# Shaping a minibinder for mosquito aralkylamine N-acetyltransferase

The site considered here, on aralkylamine N-acetyltransferase from mosquitoes (Culicidae), poses a problem of mixed chemistry. Its helices present aromatic rings among charged and polar groups, so a binder must cover greasy surfaces while satisfying neighbours that would otherwise bond with water.

Target sequence: MARSINVEYSVAKSEDYDSVRDFVVKHYYADEPLNTSYVYGSEPAEDDVDFSLSFLFQSMAVKATDEGRLVGVSIGSPVYPEYLADLLKAAEVAKTRKWRDNLLLLAHLQRLANVLERFRVDRCYDIEILAVHPDYRGHSIGRRLFEEQFRQGRSLGYPLASADCSSYYSARIAERVGMECVAKLAYADYRDESGVQLFRPKEPHLEVQTFAKVL

Starting minibinder, 64 residues: MKELDLSKPFSPEEQEALYRYVLELLEAGEYSIDEIMDYVRAAIFFSLIDNETARRILAAIRDF

The predicted pose of the binder on its target:
């Protein structure tokens, strides 16, 4: 074994905001199939980044560290009864085309999965972001981050967790941690009003799959 | 907290006023950080403020 690692998991605090943001920009958006395959550019939408990171201030971010080095992050966010309507309204007023198109995709996935009605709950802890430093892959950090987020969602009072897995690899991890696939959307089937396929990930990323787990 | 008018983006003056209002909310202590964050996040989510103003406000909350 070339080296030993000792990964610690904790809830990120407000003072972690800048380091977590930098990590997410470098290691989530650079590899995430929706962001990287968006037909009009791979730069993350800035409003997407700050919106998602803001949940760190409400104890919804878990970090993984190896001797103080940040090696993994996951950020959760709430799904609530008005969420679909709010997504559609936010898309109407979005500042960038990419933010608009991301919000519309999320609205579509929410309609397909319909997890609040499907599971008869009034809120869900969605695991929105999960990223592992590339040098630390193969050490089960992604699985542990899912597990830590299940614990965090339960401690915050959520009855259900969900994840929209845009990659083949994240979908495999969701299955291994006991999540149920409740909806699928092939990227080839998702087109805008002009017939343009907005997200074109390379194989093996052929679909986004929505998973759920009772907490 | 003051109701956010979602009908159109805030002018530069309105964005500066929102920033100052959030500072007042933090200092007054009437609302929790969670409540203030939910309020600020709505302004971000519905595109009422630009990215610079959003980052200024988030930094103020981080540093409080």
């Amino acid at each position: 074994m070339a080296r030993s690692i000792n990964v610690e998991y904790s809830v990120a605090k407000s003072e972690d905001y800048d380091s977590v943001r930098d990590f997410v920009v470098k290691h989530y958006y650079a590899d995430e199939p929706l962001n990287t395959s968006y037909v009009y550019g791979s730069e993350p939408a800035e409003d997407d980044v700050d919106f998602s990171l803001s949940f760190l201030f409400q104890s919804m971010a878990v970090k993984a560290t190896d001797e103080g080095r940040l090696v993994g992050v996951s950020i959760g966010s709430p799904v609530y009864p008005e969420y679909l309507a709010d997504l559609l309204k936010a898309a109407e007023v979005a500042k960038t085309r990419k933010w608009r198109d991301n919000l519309l995709l999320l609205a579509h996935l929410q309609r397909l999965a319909n997890v609040l009605e499907r599971f008869r709950v009034d809120r869900c802890y969605d695991i929105e972001i999960l990223a592992v430093h590339p040098d630390y892959r193969g050490h089960s950090i992604g699985r542990r981050l899912f597990e830590e987020q299940f614990r965090q969602g339960r401690s915050l009072g959520y009855p259900l967790a969900s994840a929209d897995c845009s990659s083949y690899y994240s979908a495999r991890i969701a299955e291994r941690v006991g999540m149920e696939c409740v909806a699928k959307l092939a990227y080839a089937d998702y087109r805008d009003e002009s017939g343009v396929q907005l997200f074109r990930p390379k194989e093996p990323h052929l679909e986004v799959q929505t998973f759920a787990k009772v907490l | 907290m003051k109701e956010l008018d979602l009908s159109k983006p805030f002018s530069p003056e309105e964005q500066e006023a929102l920033y100052r209002y959030v500072l007042e909310l933090l200092e007054a202590g009437e609302y929790s950080i969670d409540e203030i964050m939910d309020y600020v996040r709505a302004a971000i989510f519905f595109s009422l403020i630009d990215n610079e103003t959003a980052r200024r406000i988030l930094a103020a909350i981080r540093d409080f």

The binder's second helix lies against target Phe51, Ser54, Gln58 and Ala90. The following loop reaches target Val93 and Lys95, and the third helix meets target Phe57 and nearby acidic residues.

All structures and outcomes here are computed predictions, and none has been checked by experiment. Each variant is built from and compared with the template, the best design so far.

## R41L

Q: What happens when leucine replaces Arg41 in the binder's second helix?

A: The modelled interaction gets much weaker. Arg41 rests against target Phe51, Ser54 and Phe55 and hydrogen-bonds to Ser54 and Gln58. With leucine, no reliable binding pose emerges, plausibly because a hydrocarbon side chain cannot supply those bonds.

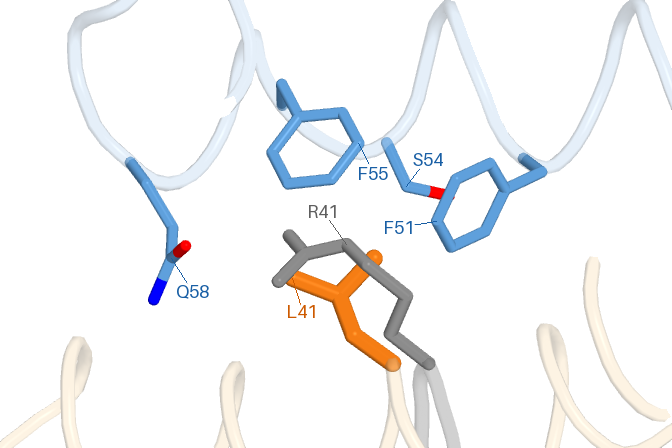
R41L, with the old side chain gray, the new one orange, and target Phe51, Ser54, Phe55 and Gln58 blue. Dashes in these pictures mark polar contacts in a single prediction; the discussion ignores those that don't recur across predictions.

## D34Y/M37T/R41W

Q: How does the second helix take D34Y/M37T/R41W?

A: This variant underperforms badly in silico. In the template, all three positions touch target Gln58, and binder Met37 also covers target Phe57. The variant cannot be placed with confidence, and no single mutation can be blamed.

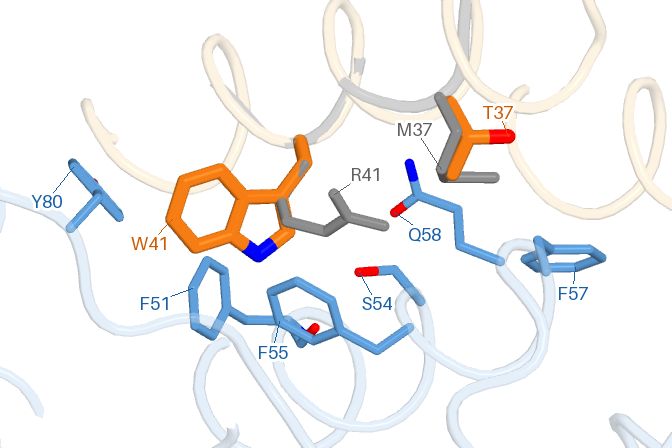
R41W and M37T laid onto the template's pose, near target Phe51, Phe55, Phe57 and Gln58.

## R55Q

Q: What does glutamine do in place of Arg55, on the binder's third helix?

A: It is predicted to weaken binding greatly. Arg55 forms salt bridges with target Glu46 and Asp50, despite the like charge of target Arg21 nearby. The shorter, neutral glutamine hardly reaches any of them, suggesting that reach or charge matters in this template.

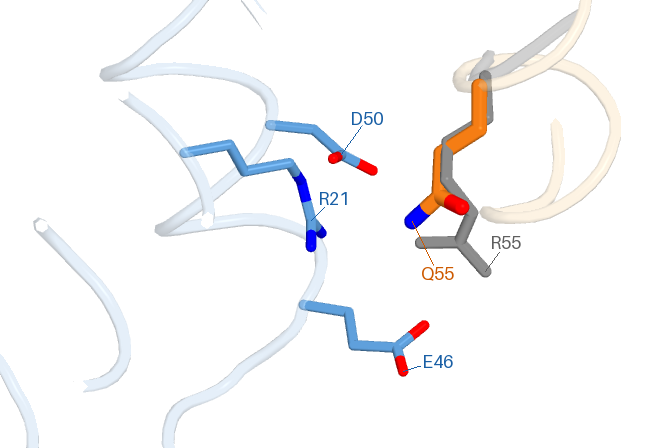
R55Q beside target Arg21, Glu46 and Asp50.

## L6S

Q: How does serine compare with Leu6, in a loop near the binder's N-terminus?

A: L6S is predicted to improve binding, and it enters the template. Leucine only grazes target Lys89, whereas serine hydrogen-bonds to it, a likely source of the gain. Elsewhere, binder Leu58 gains contact with target Tyr17, and binder Arg55 loses its salt bridge to target Glu46.

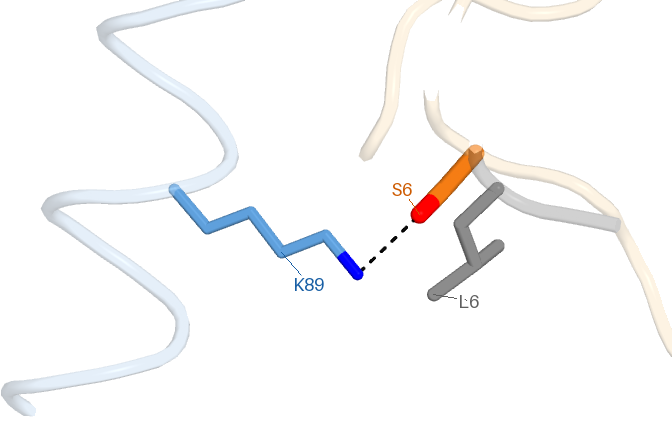
L6S next to target Lys89.

## I49K

Q: What follows from lysine at binder position 49, in the loop after the second helix?

A: It is predicted to destabilize the complex severely. Ile49 has no consistent target contact in this template, so lost contacts do not explain why the variant lacks a dependable pose. Repulsion from target Lys95 is one possibility.

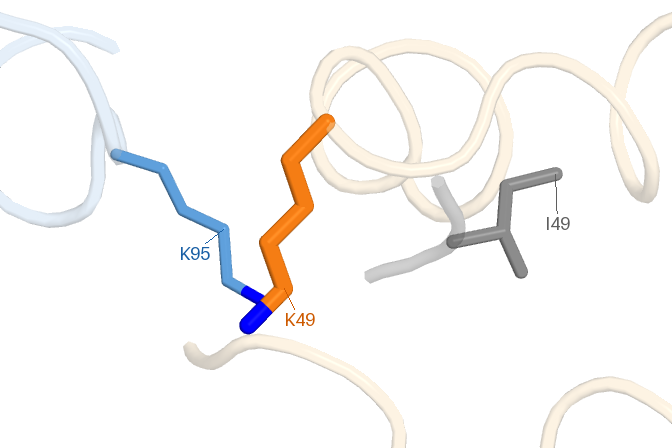
I49K laid onto the template's pose, near target Lys95.

## I44Y/F46M/S47Q

Q: What is the effect of I44Y/F46M/S47Q, around the end of the second helix?

A: Predicted binding becomes far weaker. In the template, binder Ile44 touches target Phe51, binder Phe46 lies against target Asp86, Lys89 and Ala90, and binder Ser47 meets target Lys95. The variant's placement is uncertain, and the mutations' effects cannot be separated.

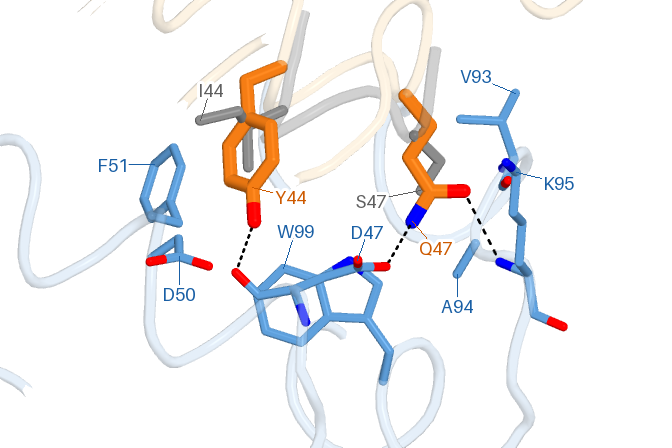
S47Q and I44Y with target Asp50, Phe51, Val93 and Lys95.

## L58F

Q: How does phenylalanine fare in place of the third helix's Leu58?

A: It underperforms in silico. Leucine sits against target Tyr17 and Phe57, while the larger ring meets Phe57 and Gln58 in a shifted pose. New contacts form elsewhere, but binder Asp34 and Asp38 lose their hydrogen bonds to target Gln58, perhaps the price of accommodating extra bulk.

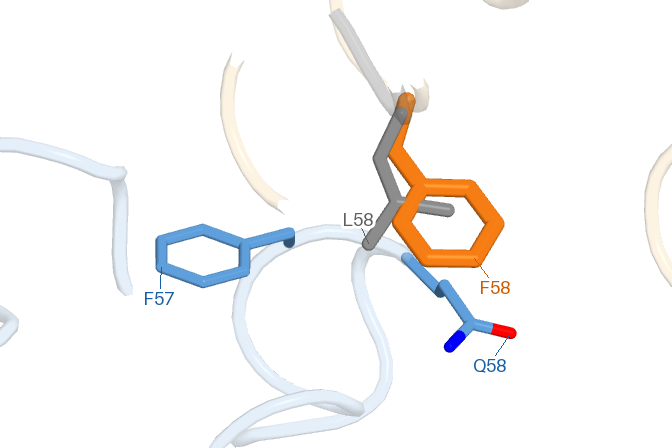
L58F near target Phe57 and Gln58, with the old binder laid onto the new pose.

## D38L/R41V/R62W

Q: What if D38L/R41V/R62W trades charged side chains for hydrophobic ones?

A: The trade is predicted to impair binding heavily, and no trustworthy pose remains. It removes the groups on binder Asp38 and Arg41 that hydrogen-bond to target Gln58, along with binder Arg62's salt bridge to target Asp18. Those losses may act together.

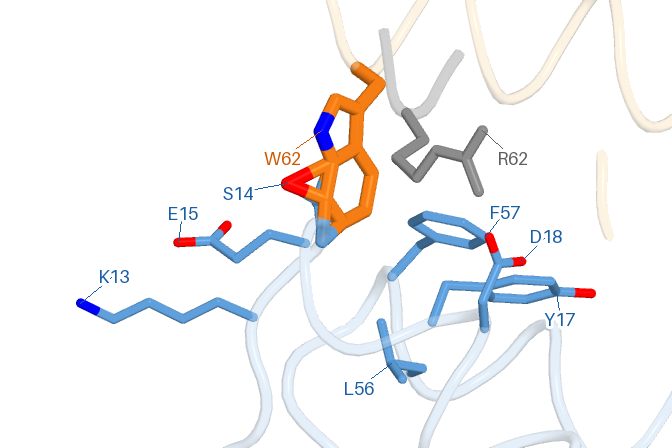
R62W among target Ser14, Tyr17, Asp18 and Phe57.

## M37Q

Q: What comes of exchanging the second helix's Met37 for glutamine?

A: The modelled interaction weakens sharply. Methionine nestles against target Ser54, Phe57 and Gln58, whereas the variant finds no convincing pose. Glutamine is similar in length, so its polarity probably suits this spot poorly.

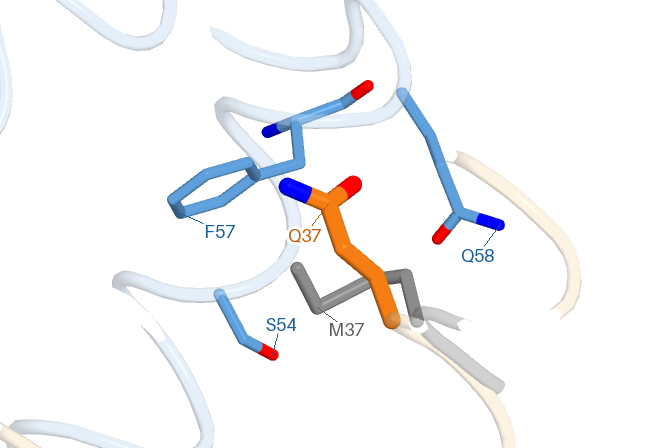
M37Q laid onto the template's pose, by target Ser54, Phe57 and Gln58.

## M37V

Q: What comes of valine at the same position?

A: M37V outperforms the template in silico and is carried forward. Valine keeps contact with target Ser54, Phe57 and Gln58, suggesting that nonpolar character matters more than length. Among other adjustments, binder Arg55 regains its salt bridge to target Glu46, and binder Arg62 trades contact with target Ser14 for Tyr17.

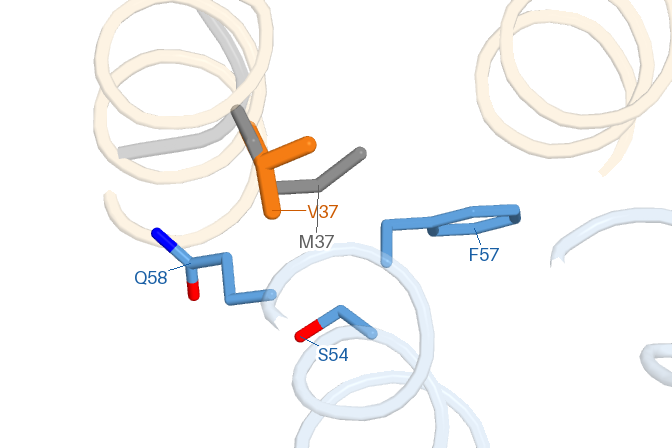
M37V against target Ser54, Phe57 and Gln58.

## D34N/R41Q/F45L

Q: How does the second helix respond to D34N/R41Q/F45L?

A: The combination is predicted to strengthen binding and becomes the template. Binder Asn34 keeps the backbone hydrogen bond to target Gln58 and adds packing there. Binder Gln41, like arginine, touches target Phe51 and Phe55 and hydrogen-bonds to Ser54 and Gln58, so a positive charge appears unnecessary.

Binder Leu45 retains target Phe51 and Ala90 but gives up Asp86, Leu87, Trp99 and Leu103. The gain cannot be assigned to any one mutation.

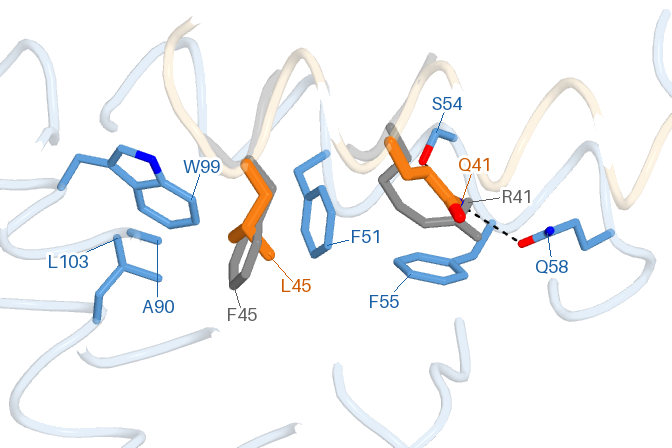
F45L and R41Q with target Phe51, Ser54, Gln58, Ala90 and Trp99.

## I49Q

Q: What does glutamine do at binder loop position 49?

A: It is predicted to impair binding greatly. In this template, the Ile49 backbone hydrogen-bonds to target Lys95. Glutamine holds no lasting contact, the binder shifts, and its Ser47 lets go of target Val93. Isoleucine may help by shaping the loop.

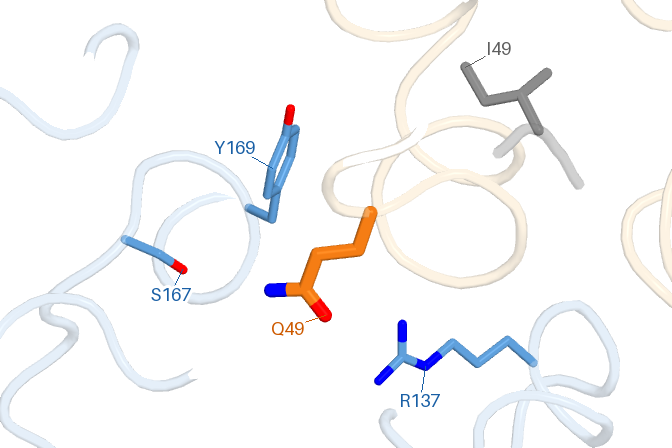
I49Q with target Arg137, Ser167 and Tyr169, the old binder laid onto the new pose.

## L45I/R55K/L58H

Q: How does L45I/R55K/L58H, spanning both interface helices, compare?

A: The modelled interaction gets weaker. Binder Ile45 adds contact with target Leu87 and Leu103. Binder Lys55 meets target Phe57, whereas arginine sat near Arg21, and binder His58 touches target Gln58 as well as Phe57. The pose moves and binder Ser6 and Asn34 lose their hydrogen bonds, which may outweigh the added contacts.

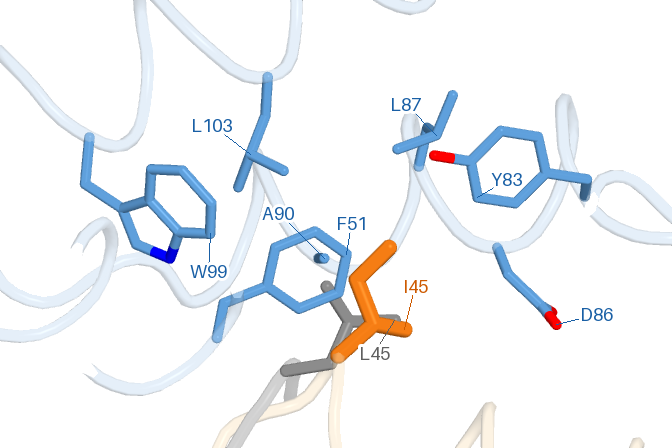
L45I among target Phe51, Leu87, Ala90 and Leu103.

## S47M/I49E/L58W

Q: What results from S47M/I49E/L58W, in the loop and third helix?

A: The set is predicted to destabilize the complex greatly. The template's Ser47 and Ile49 hydrogen-bond to target Val93 and Lys95 respectively, and its Leu58 leans on target Phe57. No pose is credible for the variant, and either a disturbed loop or tryptophan's bulk could contribute.

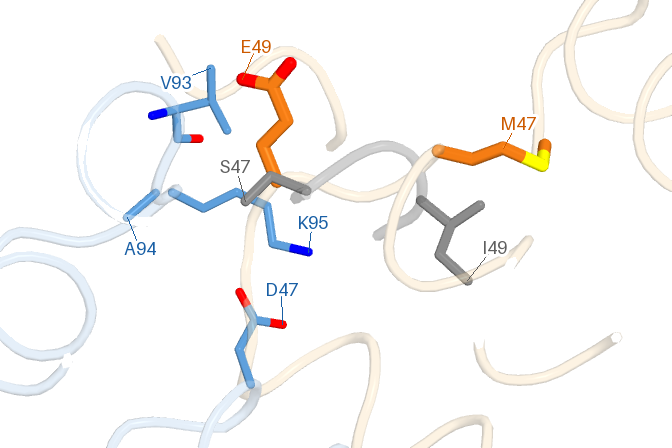
I49E and S47M laid onto the template's pose, near target Asp47, Val93 and Lys95.

## F46Y/S47G/R62M

Q: Where does F46Y/S47G/R62M leave the design?

A: It underperforms the template in silico. Binder Tyr46 preserves the ring's contacts and adds a hydrogen bond to target Asp86. However, binder Gly47 loses the bond to target Val93's backbone, and binder Met62 touches target Gln58 instead of pairing with Asp18. The pose shifts, and the new contacts apparently fail to compensate.

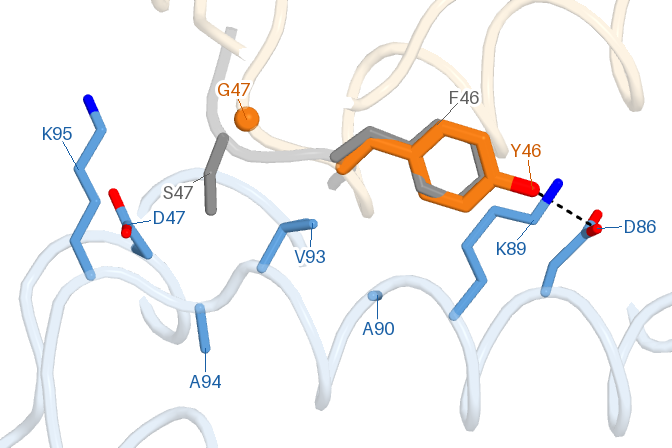
F46Y and S47G beside target Asp86, Lys89, Val93 and Lys95.

## Q41D

Q: What happens when aspartate replaces binder Gln41?

A: Q41D is predicted to weaken binding. In an altered pose, aspartate still hydrogen-bonds to target Gln58 but loses Phe51, Ser54 and Phe55. It is probably too short to span them, and its charge may be unwelcome beside the rings.

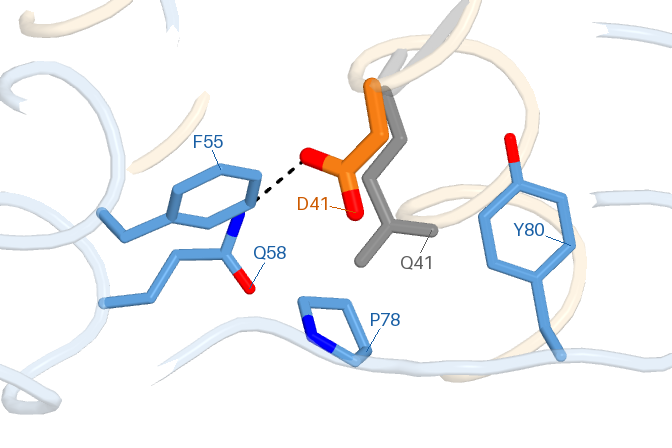
Q41D with target Phe55, Gln58, Pro78 and Tyr80, the old binder laid onto the new pose.

## N34L

Q: How does leucine compare with binder Asn34?

A: With leucine, the modelled interaction gets weaker. Contact with target Gln58 persists, but the backbone hydrogen bond to it disappears. The side chain may influence how the backbone sits.

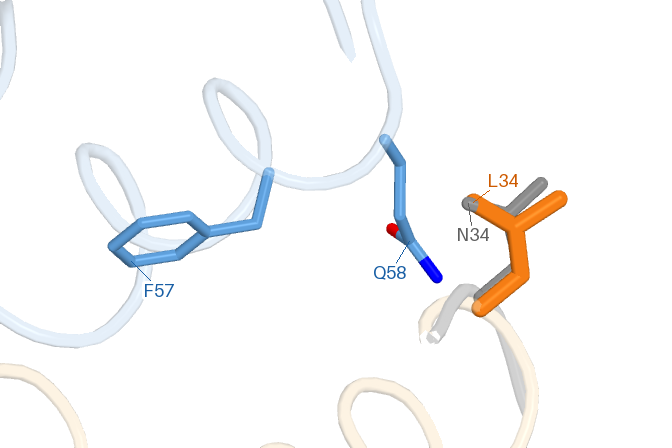
N34L near target Phe57 and Gln58.

## L6S/D34N/M37V/R41Q/F45L

The best design overall carries these five mutations. It far outperforms the start in silico, and its interface is predicted with confidence.

Final sequence: MKELDSSKPFSPEEQEALYRYVLELLEAGEYSINEIVDYVQAAILFSLIDNETARRILAAIRDF

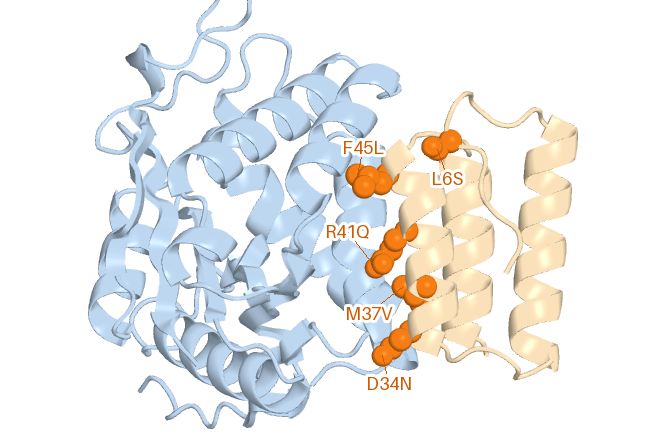
The whole final complex, with the target pale blue, the binder pale orange and side chains that differ from the start as orange spheres.

## What this target wants from a binder

The predictions favor a second helix that combines hydrogen bonding with modest nonpolar side chains. Binder Asn34, Asp38 and Gln41 converge on target Gln58, and position 41 seems to need a polar side chain long enough to reach target Ser54 too. Valine suits binder position 37, while binder Ile44, Leu45 and Phe46 cover the surface from target Phe51 to Ala90.

At the edges, the favored binder offers Ser6 to target Lys89, and Ser47 and Ile49 to the target loop bearing Val93 and Lys95. Its third helix retains Arg55, sets Leu58 and Ile61 against target Phe57, and pairs Arg62 with target Asp18.

In the binder, the predictions argue against leucine at 34, glutamine at 37 or 55, leucine or aspartate at 41, polar or charged replacements at 49, and aromatic bulk at 58. Preferences at 38, 44 to 47 and 62 are less certain, since those positions change only in combinations, and Ile61 is never varied.